Editing an antibody against a SpoVG family protein

The target was a septation protein of the SpoVG family from Pygmaiobacter massiliensis: MNFKVLEFQRLNTKGTCKALATVQFEGCLLVEGIKLLKLPSGYRLSMPTRKAADCYHEIVKITAPEVSKSLRRTLIEEYEEKGEHHAARPI

The starting binder was an antibody Fv: VH: EVQLVQSGAEVKKPGESLKISCKASGYTFTDYYIGWVRQMPGKGLEWMGIIDPEDSVTRYSPSFQGQVTISADKSISTAYLQWSSLKASDTAMYYCARFDPKAIALDYWGQGTLVTVSS VL: DIQMTQSPSSLSASVGDRVTITCQASQDVGDFLNWYQQKPGKAPKLLIYDADDLQTGVPSRFSGSGSGTDFTLTISSLQPEDIATYYCQQTQSDDNFTFGQGTKVEIK

The predicted pose of the binder on its target:
């Protein structure tokens, strides 16, 4: 399964949500708003949600555990020592 | 080298309080969580709960919520498990273990603390 | 609560045998499954995390497979030092990282 992290934004380090990502799957499907969470249960992914009644439901699900595992590891790596993209930007 | 050294065996009577310790060394204490696992004599492993030493946020297994207190003192790299009133059914081996929030696993374990509660 | 059921509860095998231990979760746990080894009188030791990733320092004769609800620990060639009880553990839940009941492995 091919995916590419197109955007990565570090967030408030006080809260559980540590980053937001935009990920392209198979060169043709773009998913925005993927979250990296640091919970008491460890690092977890949260997919984009929709609010329905007083709860949130994931509207995107990765059903192949190997893809989910690989994406989680990729986002953890980008968050840590390599977590901020310092792409050269001409000013 | 990563080490978790637990306090020594305890022999107690029902109704007494107890606080056992788990001293960590060889790594940055606040970068990992500490989990606690019970093993009753001749039985399997039971998950008790976990603490993030950085902010003391704690999560208990439903079976142990309200039964024990998990705490940590990050200034001395030590986690604690405590009972306010022991029961005979608390007789068990108690392990602390380092929880890696990236691997989501208990990667290093203490040697265990045997707690015996009998009249 | 997610219940973890291991099979068999115990087994006896010869040195060099291929040993297979299974673990079944009552709900889908994805790849959030670990395997631990506990030798008699010792603390547990992590063997496998994320269902199939080998912990550093663990011999390559150990391997894990499966996802979702059905998982397998395999010892490709049983050694005398592999006498132990093996536990699976799920970490999918937020607050209750339940263990299987254990599988005791002995040498014939």
């Amino acid at each position: 399964m091919n995916f590419k992290v197109l955007e990565f934004q570090r967030l408030n380090t006080k809260g559980t949500c540590k980053a937001l990502a935009t990920v392209q799957f198979e060169g043709c499907l773009l998913v925005e708003g993927i979250k990296l969470l640091k919970l008491p249960s460890g690092y977890r992914l949260s997919m984009p949600t929709r609010k329905a009644a007083d709860c949130y439901h994931e509207i995107v699900k990765i059903t192949a555990p190997e893809v989910s595992k690989s994406l989680r590891r990729t986002l953890i790596e980008e968050y840590e020592e390599k977590g901020e993209h310092h792409a050269a930007r001409p000013i | 080298e990563v080490q978790l050294v637990q306090s020594g065996a305890e022999v107690k009577k029902p109704g007494e309080s107890l606080k056992i310790s788990c001293k960590a060394s060889g790594y940055t204490f606040t970068d990992y969580y500490i989990g606690w696992v019970r093993q009753m004599p001749g039985k399997g492993l039971e998950w008790m709960g976990i603490i993030d030493p950085e902010d003391s946020v704690t999560r208990y297994s439903p079976s142990f919520q309200g039964q024990v207190t998990i705490s940590a003192d990050k200034s001395i790299s030590t986690a604690y498990l405590q009972w306010s009133s022991l029961k005979a059914s608390d007789t068990a081996m108690y392990y602390c273990a380092r929880f890696d929030p990236k691997a989501i696993a208990l990667d290093y374990w203490g040697q265990g603390t045997l707690v015996t509660v009998s009249s | 609560d997610i219940q973890m059921t291991q099979s068999p509860s115990s087994l006896s095998a010869s040195v060099g045998d291929r040993v297979t231990i299974t673990c079944q979760a009552s709900q889908d746990v994805g790849d959030f499954l670990n395997w631990y080894q506990q030798k008699p009188g010792k603390a547990p030791k992590l063997l496998i995390y994320d269902a199939d990733d080998l912990q550093t320092g663990v011999p390559s004769r150990f391997s894990g497979s499966g996802s979702g609800t059905d998982f397998t620990l395999t010892i490709s060639s049983l050694q005398p030092e592999d006498i132990a009880t093996y536990y699976c553990q799920q970490t999918q839940s937020d607050d209750n990282f339940t263990f299987g009941q254990g599988t005791k492995v002995e040498i014939k």

The site spanned the target's strand and loop residues from K38 to R44 and a helical stretch from P65 to E80, where K69, R72 and R73 supplied positive charge. Numbering runs sequentially along each chain. Antibody residues and edits are labelled heavy or light, and unlabelled residues belong to the target. All structures and binding effects were computed, not measured.

The first variant combined heavy K102S and light Q92E. The CDR-H3 lysine had rested against Y43 and I76 and formed a salt bridge with E80, while the CDR-L3 glutamine's backbone hydrogen-bonded to R44. Upon these edits, the complex was predicted to form far less readily than with the starting design. No reliable pose emerged, though serine plausibly lacked the necessary reach and charge.

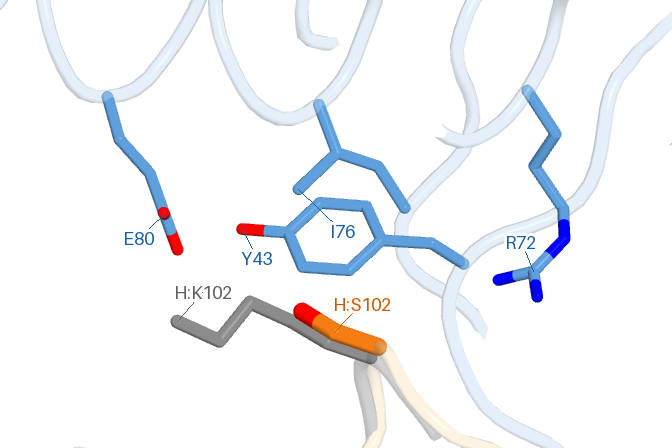
Heavy K102S beside Y43, R72, I76 and E80, with the old side chain gray, the new one orange and target residues blue. Each close-up shows one of several predicted models, with close polar atoms joined by dashes; the text counts only contacts that most of the models share.

Heavy P101T and light D50G replaced a CDR-H3 proline that touched K38 and bonded backbone to backbone with Y43, and a CDR-L2 aspartate that contacted K69 and paired with R72 and R73. They yielded a binder expected to grip far less firmly than the start. Its placement was uncertain, but looser loops and lost negative charge could both have mattered.

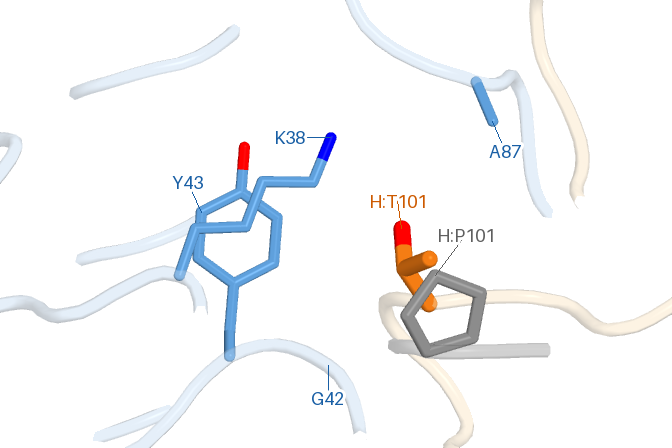
Heavy P101T with K38, G42 and Y43.

Heavy P101A and light Q92M changed the residues whose backbones held Y43 and R44, respectively. Predicted binding was judged far worse than the start's, with no trustworthy pose. Proline restricts its backbone, so alanine may have left the loop less prepared to meet the target's strand.

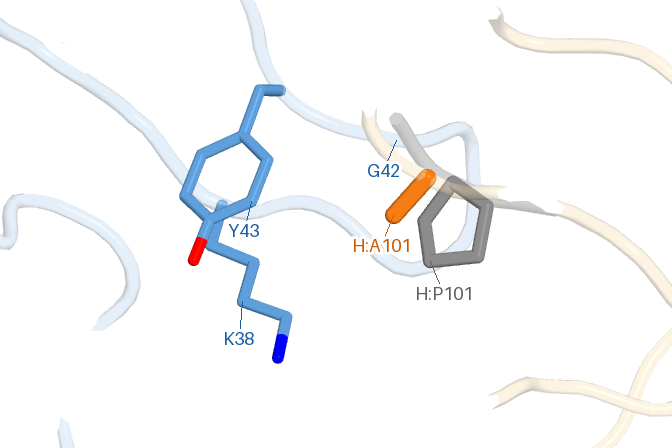
Heavy P101A with K38, G42 and Y43.

Heavy K102R and light D53E altered the lysine beside E80 and a CDR-L2 aspartate paired with K69 and R73. With both installed, the binder was predicted to be superior and became the best design so far. Arginine kept the lysine's contacts, while glutamate lay along R73 and paired with it alone. Longer side chains with the same charges may have fitted more snugly.

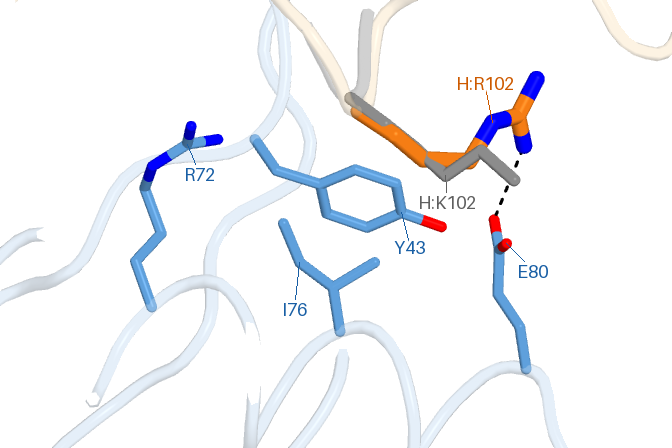
Heavy K102R with Y43, R72, I76 and E80.

Light E53D reverted that glutamate on R73, and light F97W enlarged a CDR-L3 ring touching S41. With the best design so far as the baseline, they sharply lowered predicted affinity. Aspartate again paired with K69 and R73, and tryptophan still met S41, but light D31 and light D50 lost bonds to K69. The larger ring may have shifted the fit.

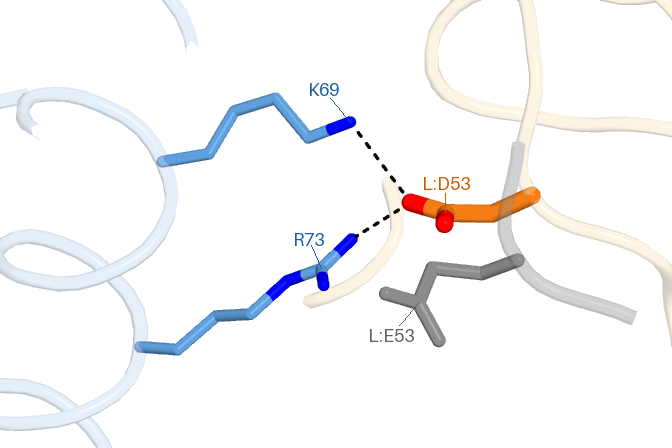
Light E53D with K69 and R73.

Heavy P101D replaced the proline by Y43, and light D52L removed a CDR-L2 aspartate paired with K69. The complex was predicted to form far less readily, and could not be modelled with confidence. Every replacement of this proline had now fared badly, suggesting its shape mattered, although each came with another edit.

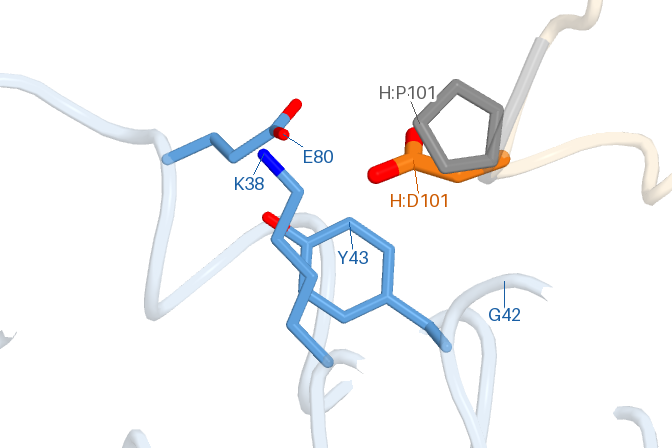
Heavy P101D, laid onto the earlier design's pose, with K38, Y43 and E80.

In CDR-L1, light D31E lengthened an aspartate now paired with K69, and light F32I replaced a ring that grazed R44 and R72. The resulting binder was expected to grip less firmly than the best design so far. Glutamate touched P65 and K69 without a salt bridge, and isoleucine only brushed R44. A flat ring may suit the neighbouring arginines better.

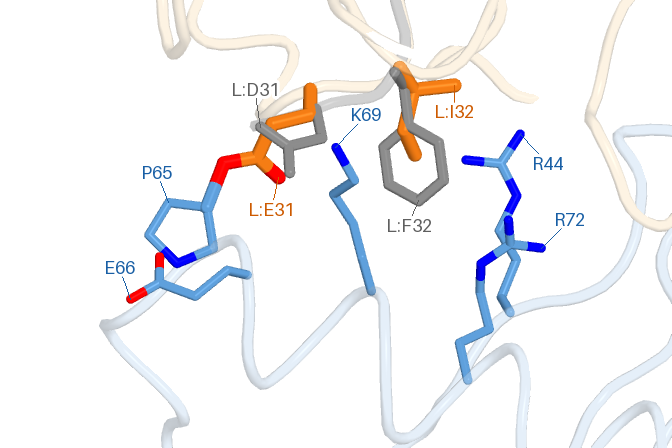
Light D31E and F32I with R44, P65, K69 and R72.

Heavy Y33H changed a CDR-H1 tyrosine that lay against K38 and P40 and hydrogen-bonded to the L39 backbone, while heavy F99Y added a hydroxyl to a CDR-H3 ring on S41. Computed binding was judged worse. Histidine bonded to the P40 backbone and the new tyrosine to that of S41, but these bonds apparently did not make up for losing K38 and L39.

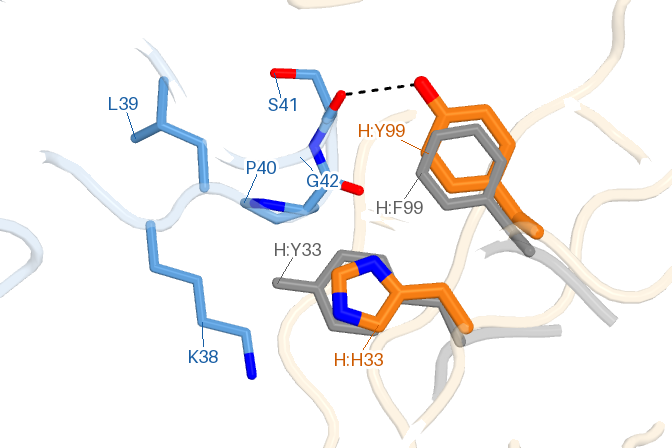
Heavy Y33H and F99Y with K38, L39, P40 and S41.

Heavy R102L replaced the arginine spanning Y43, I76 and E80, and light F32Y modified the ring near R44 and R72. With these installed, the binder was predicted to be far inferior. There was no dependable pose, but leucine, though suited to the hydrophobic neighbours, could offer E80 no charge.

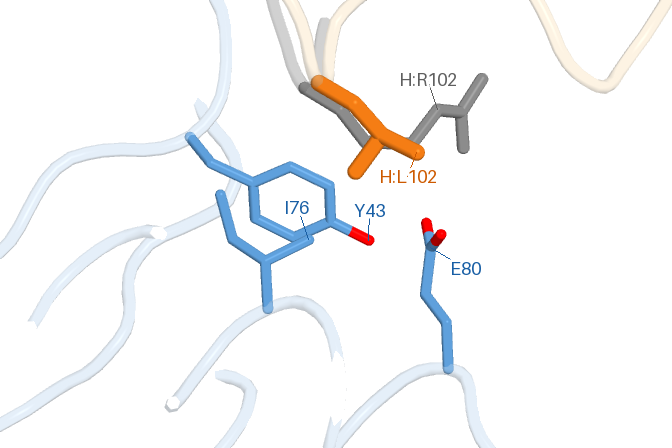
Heavy R102L, laid onto the earlier design's pose, with Y43, I76 and E80.

Light D31S removed the aspartate paired with K69, and light D94E lengthened a CDR-L3 residue that skimmed S41. Together they raised predicted affinity and were carried forward. Serine only brushed P65 and K69, and glutamate stayed marginal at S41. These contacts did not explain the gain, but that salt bridge appeared dispensable.

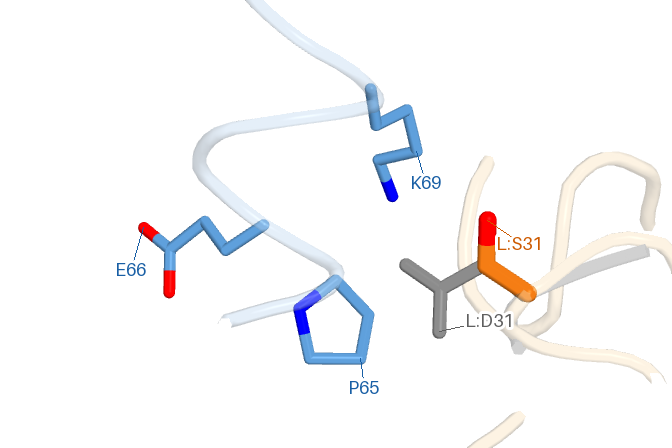
Light D31S with P65, E66 and K69.

Heavy Y33I and light F32E removed the rings lying against the K38 to P40 stretch and against R44 and R72, respectively. The complex was predicted to form far less readily than with the best design so far. Isoleucine scarcely reached the loop, and although glutamate paired with R44, light D50 lost its salt bridge to R72. Charge seemed a poor substitute for aromatic surface.

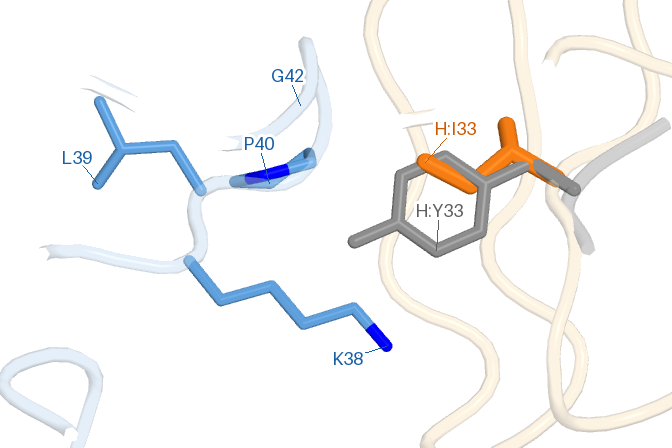
Heavy Y33I with K38, L39, P40 and G42.

Heavy Y33F removed the hydroxyl bonded to L39, and light S31D reverted the serine near P65 and K69. This yielded a binder expected to grip less firmly. Phenylalanine kept K38 and P40 but lost the hydrogen bond, a plausible cost. Aspartate regained its salt bridge to K69 as light E53 lost its own, suggesting competition for that lysine.

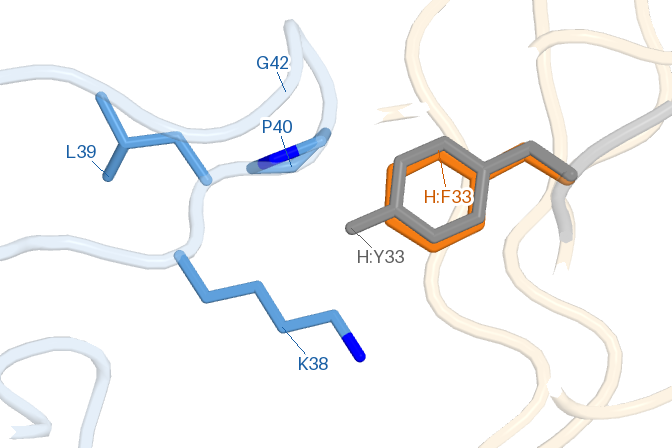
Heavy Y33F with K38, L39 and P40.

Heavy I104D replaced a CDR-H3 isoleucine nestled against R44 and R72, and light Y49K changed a framework tyrosine at the fringe of R73. Predicted binding was judged far worse. Aspartate paired with both arginines, but lysine found no lasting contact and light Q92 lost its bond to R44. The salt bridges may not have repaid lost hydrophobic contact, or R73 may have repelled the lysine.

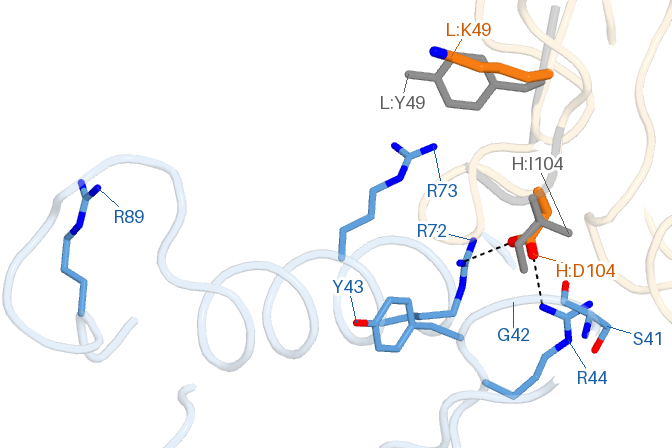
Heavy I104D and light Y49K with R44, R72 and R73.

Heavy R98T and heavy Y108K changed CDR-H3 residues with no persistent target contact. With them installed, the binder was predicted to be inferior. Threonine stayed clear and lysine reached I91, while heavy Y33 lost K38 and light F32 lost R44. The original residues may have supported the loop's shape.

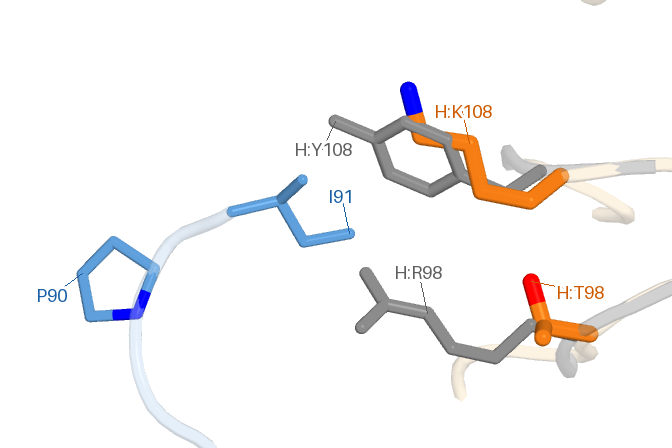
Heavy Y108K and R98T with P90 and I91.

Heavy R102S shortened the arginine on Y43, I76 and E80, and light S93Q changed a CDR-L3 serine that grazed S41 and R44. They lowered predicted affinity relative to the best design so far. The new serine only hydrogen-bonded to E80, glutamine had no stable contact, and heavy I104 left R44 and R72. Again, length and charge at heavy 102 seemed to matter.

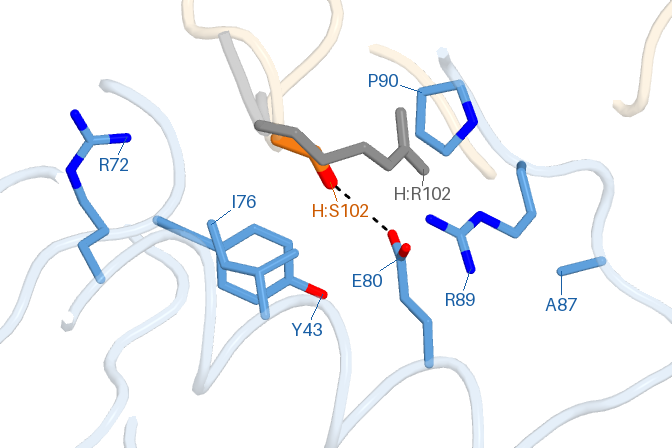
Heavy R102S with Y43, R72, I76 and E80.

Heavy D31N changed a CDR-H1 residue lacking regular target contact, and light E53Q neutralized a glutamate then paired with K69. The complex was predicted to form less readily. Asparagine remained uninvolved and glutamine rested against R73 without a salt bridge, making lost charge the likelier cause.

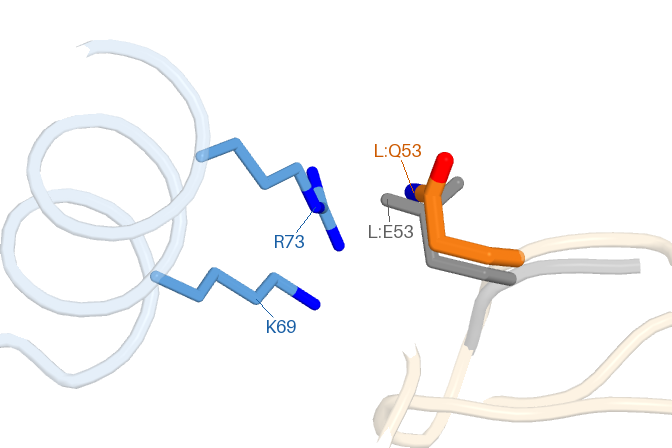
Light E53Q with K69 and R73.

Light E53Q, removing the same partner of K69, was next combined with light E94Y, at the edge of S41. They yielded a binder expected to grip less firmly than the best design so far. Tyrosine reached L39, S41 and R44, while glutamine again lay against R73. The extra surface apparently could not offset the missing charge.

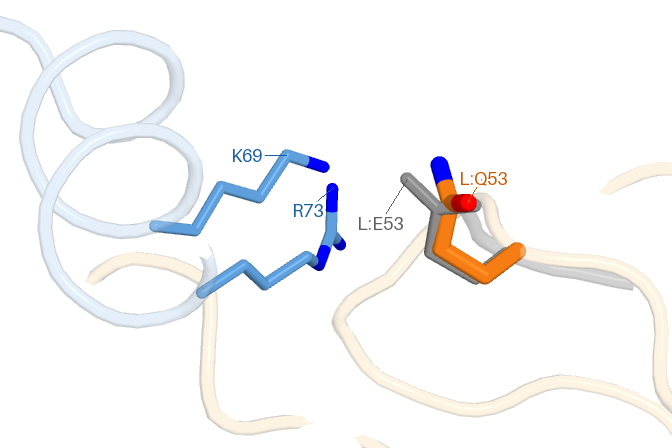
Light E53Q with K69 and R73.

Heavy A105K changed a CDR-H3 alanine with no sustained target contact, and light Q92K replaced the glutamine whose backbone bonded to R44. Computed binding was judged better, and both edits were kept. The heavy lysine stayed off the target, the light lysine only brushed R44, and light D50 lost its salt bridge to R72. The contacts left this gain unexplained.

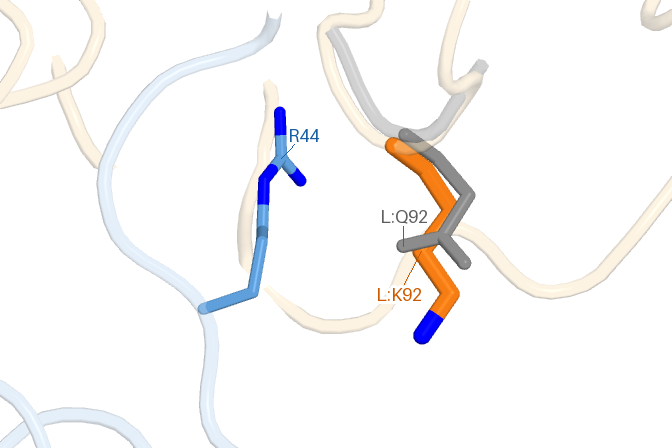
Light Q92K with R44.

That variant was the best overall, with a confidently modelled interface and far better predicted binding than the start. It carried heavy K102R and A105K and light D31S, D53E, Q92K and D94E: VH: EVQLVQSGAEVKKPGESLKISCKASGYTFTDYYIGWVRQMPGKGLEWMGIIDPEDSVTRYSPSFQGQVTISADKSISTAYLQWSSLKASDTAMYYCARFDPRAIKLDYWGQGTLVTVSS VL: DIQMTQSPSSLSASVGDRVTITCQASQDVGSFLNWYQQKPGKAPKLLIYDADELQTGVPSRFSGSGSGTDFTLTISSLQPEDIATYYCQQTKSEDNFTFGQGTKVEIK

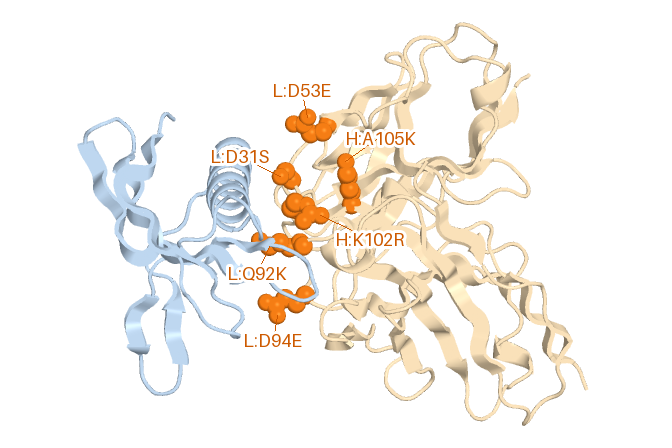
The final complex, with the target pale blue, the binder pale orange and side chains that differ from the start as orange spheres.

Because edits came in pairs, the lessons for single positions remain inferences. Along K38 to R44, the predictions favored tyrosine at heavy 33 for its ring and hydroxyl, proline at heavy 101 against the Y43 backbone, phenylalanines at heavy 99, light 32 and light 97, and hydrophobic isoleucine at heavy 104. On the helical stretch, they favored a long, positive side chain at heavy 102 to span Y43, I76 and E80, and acids at light 50, 52 and 53 facing K69 and R73, with glutamate at light 53. They argued against neutralizing those charges, replacing the proline, or trading ring and hydrophobic contacts for new salt bridges.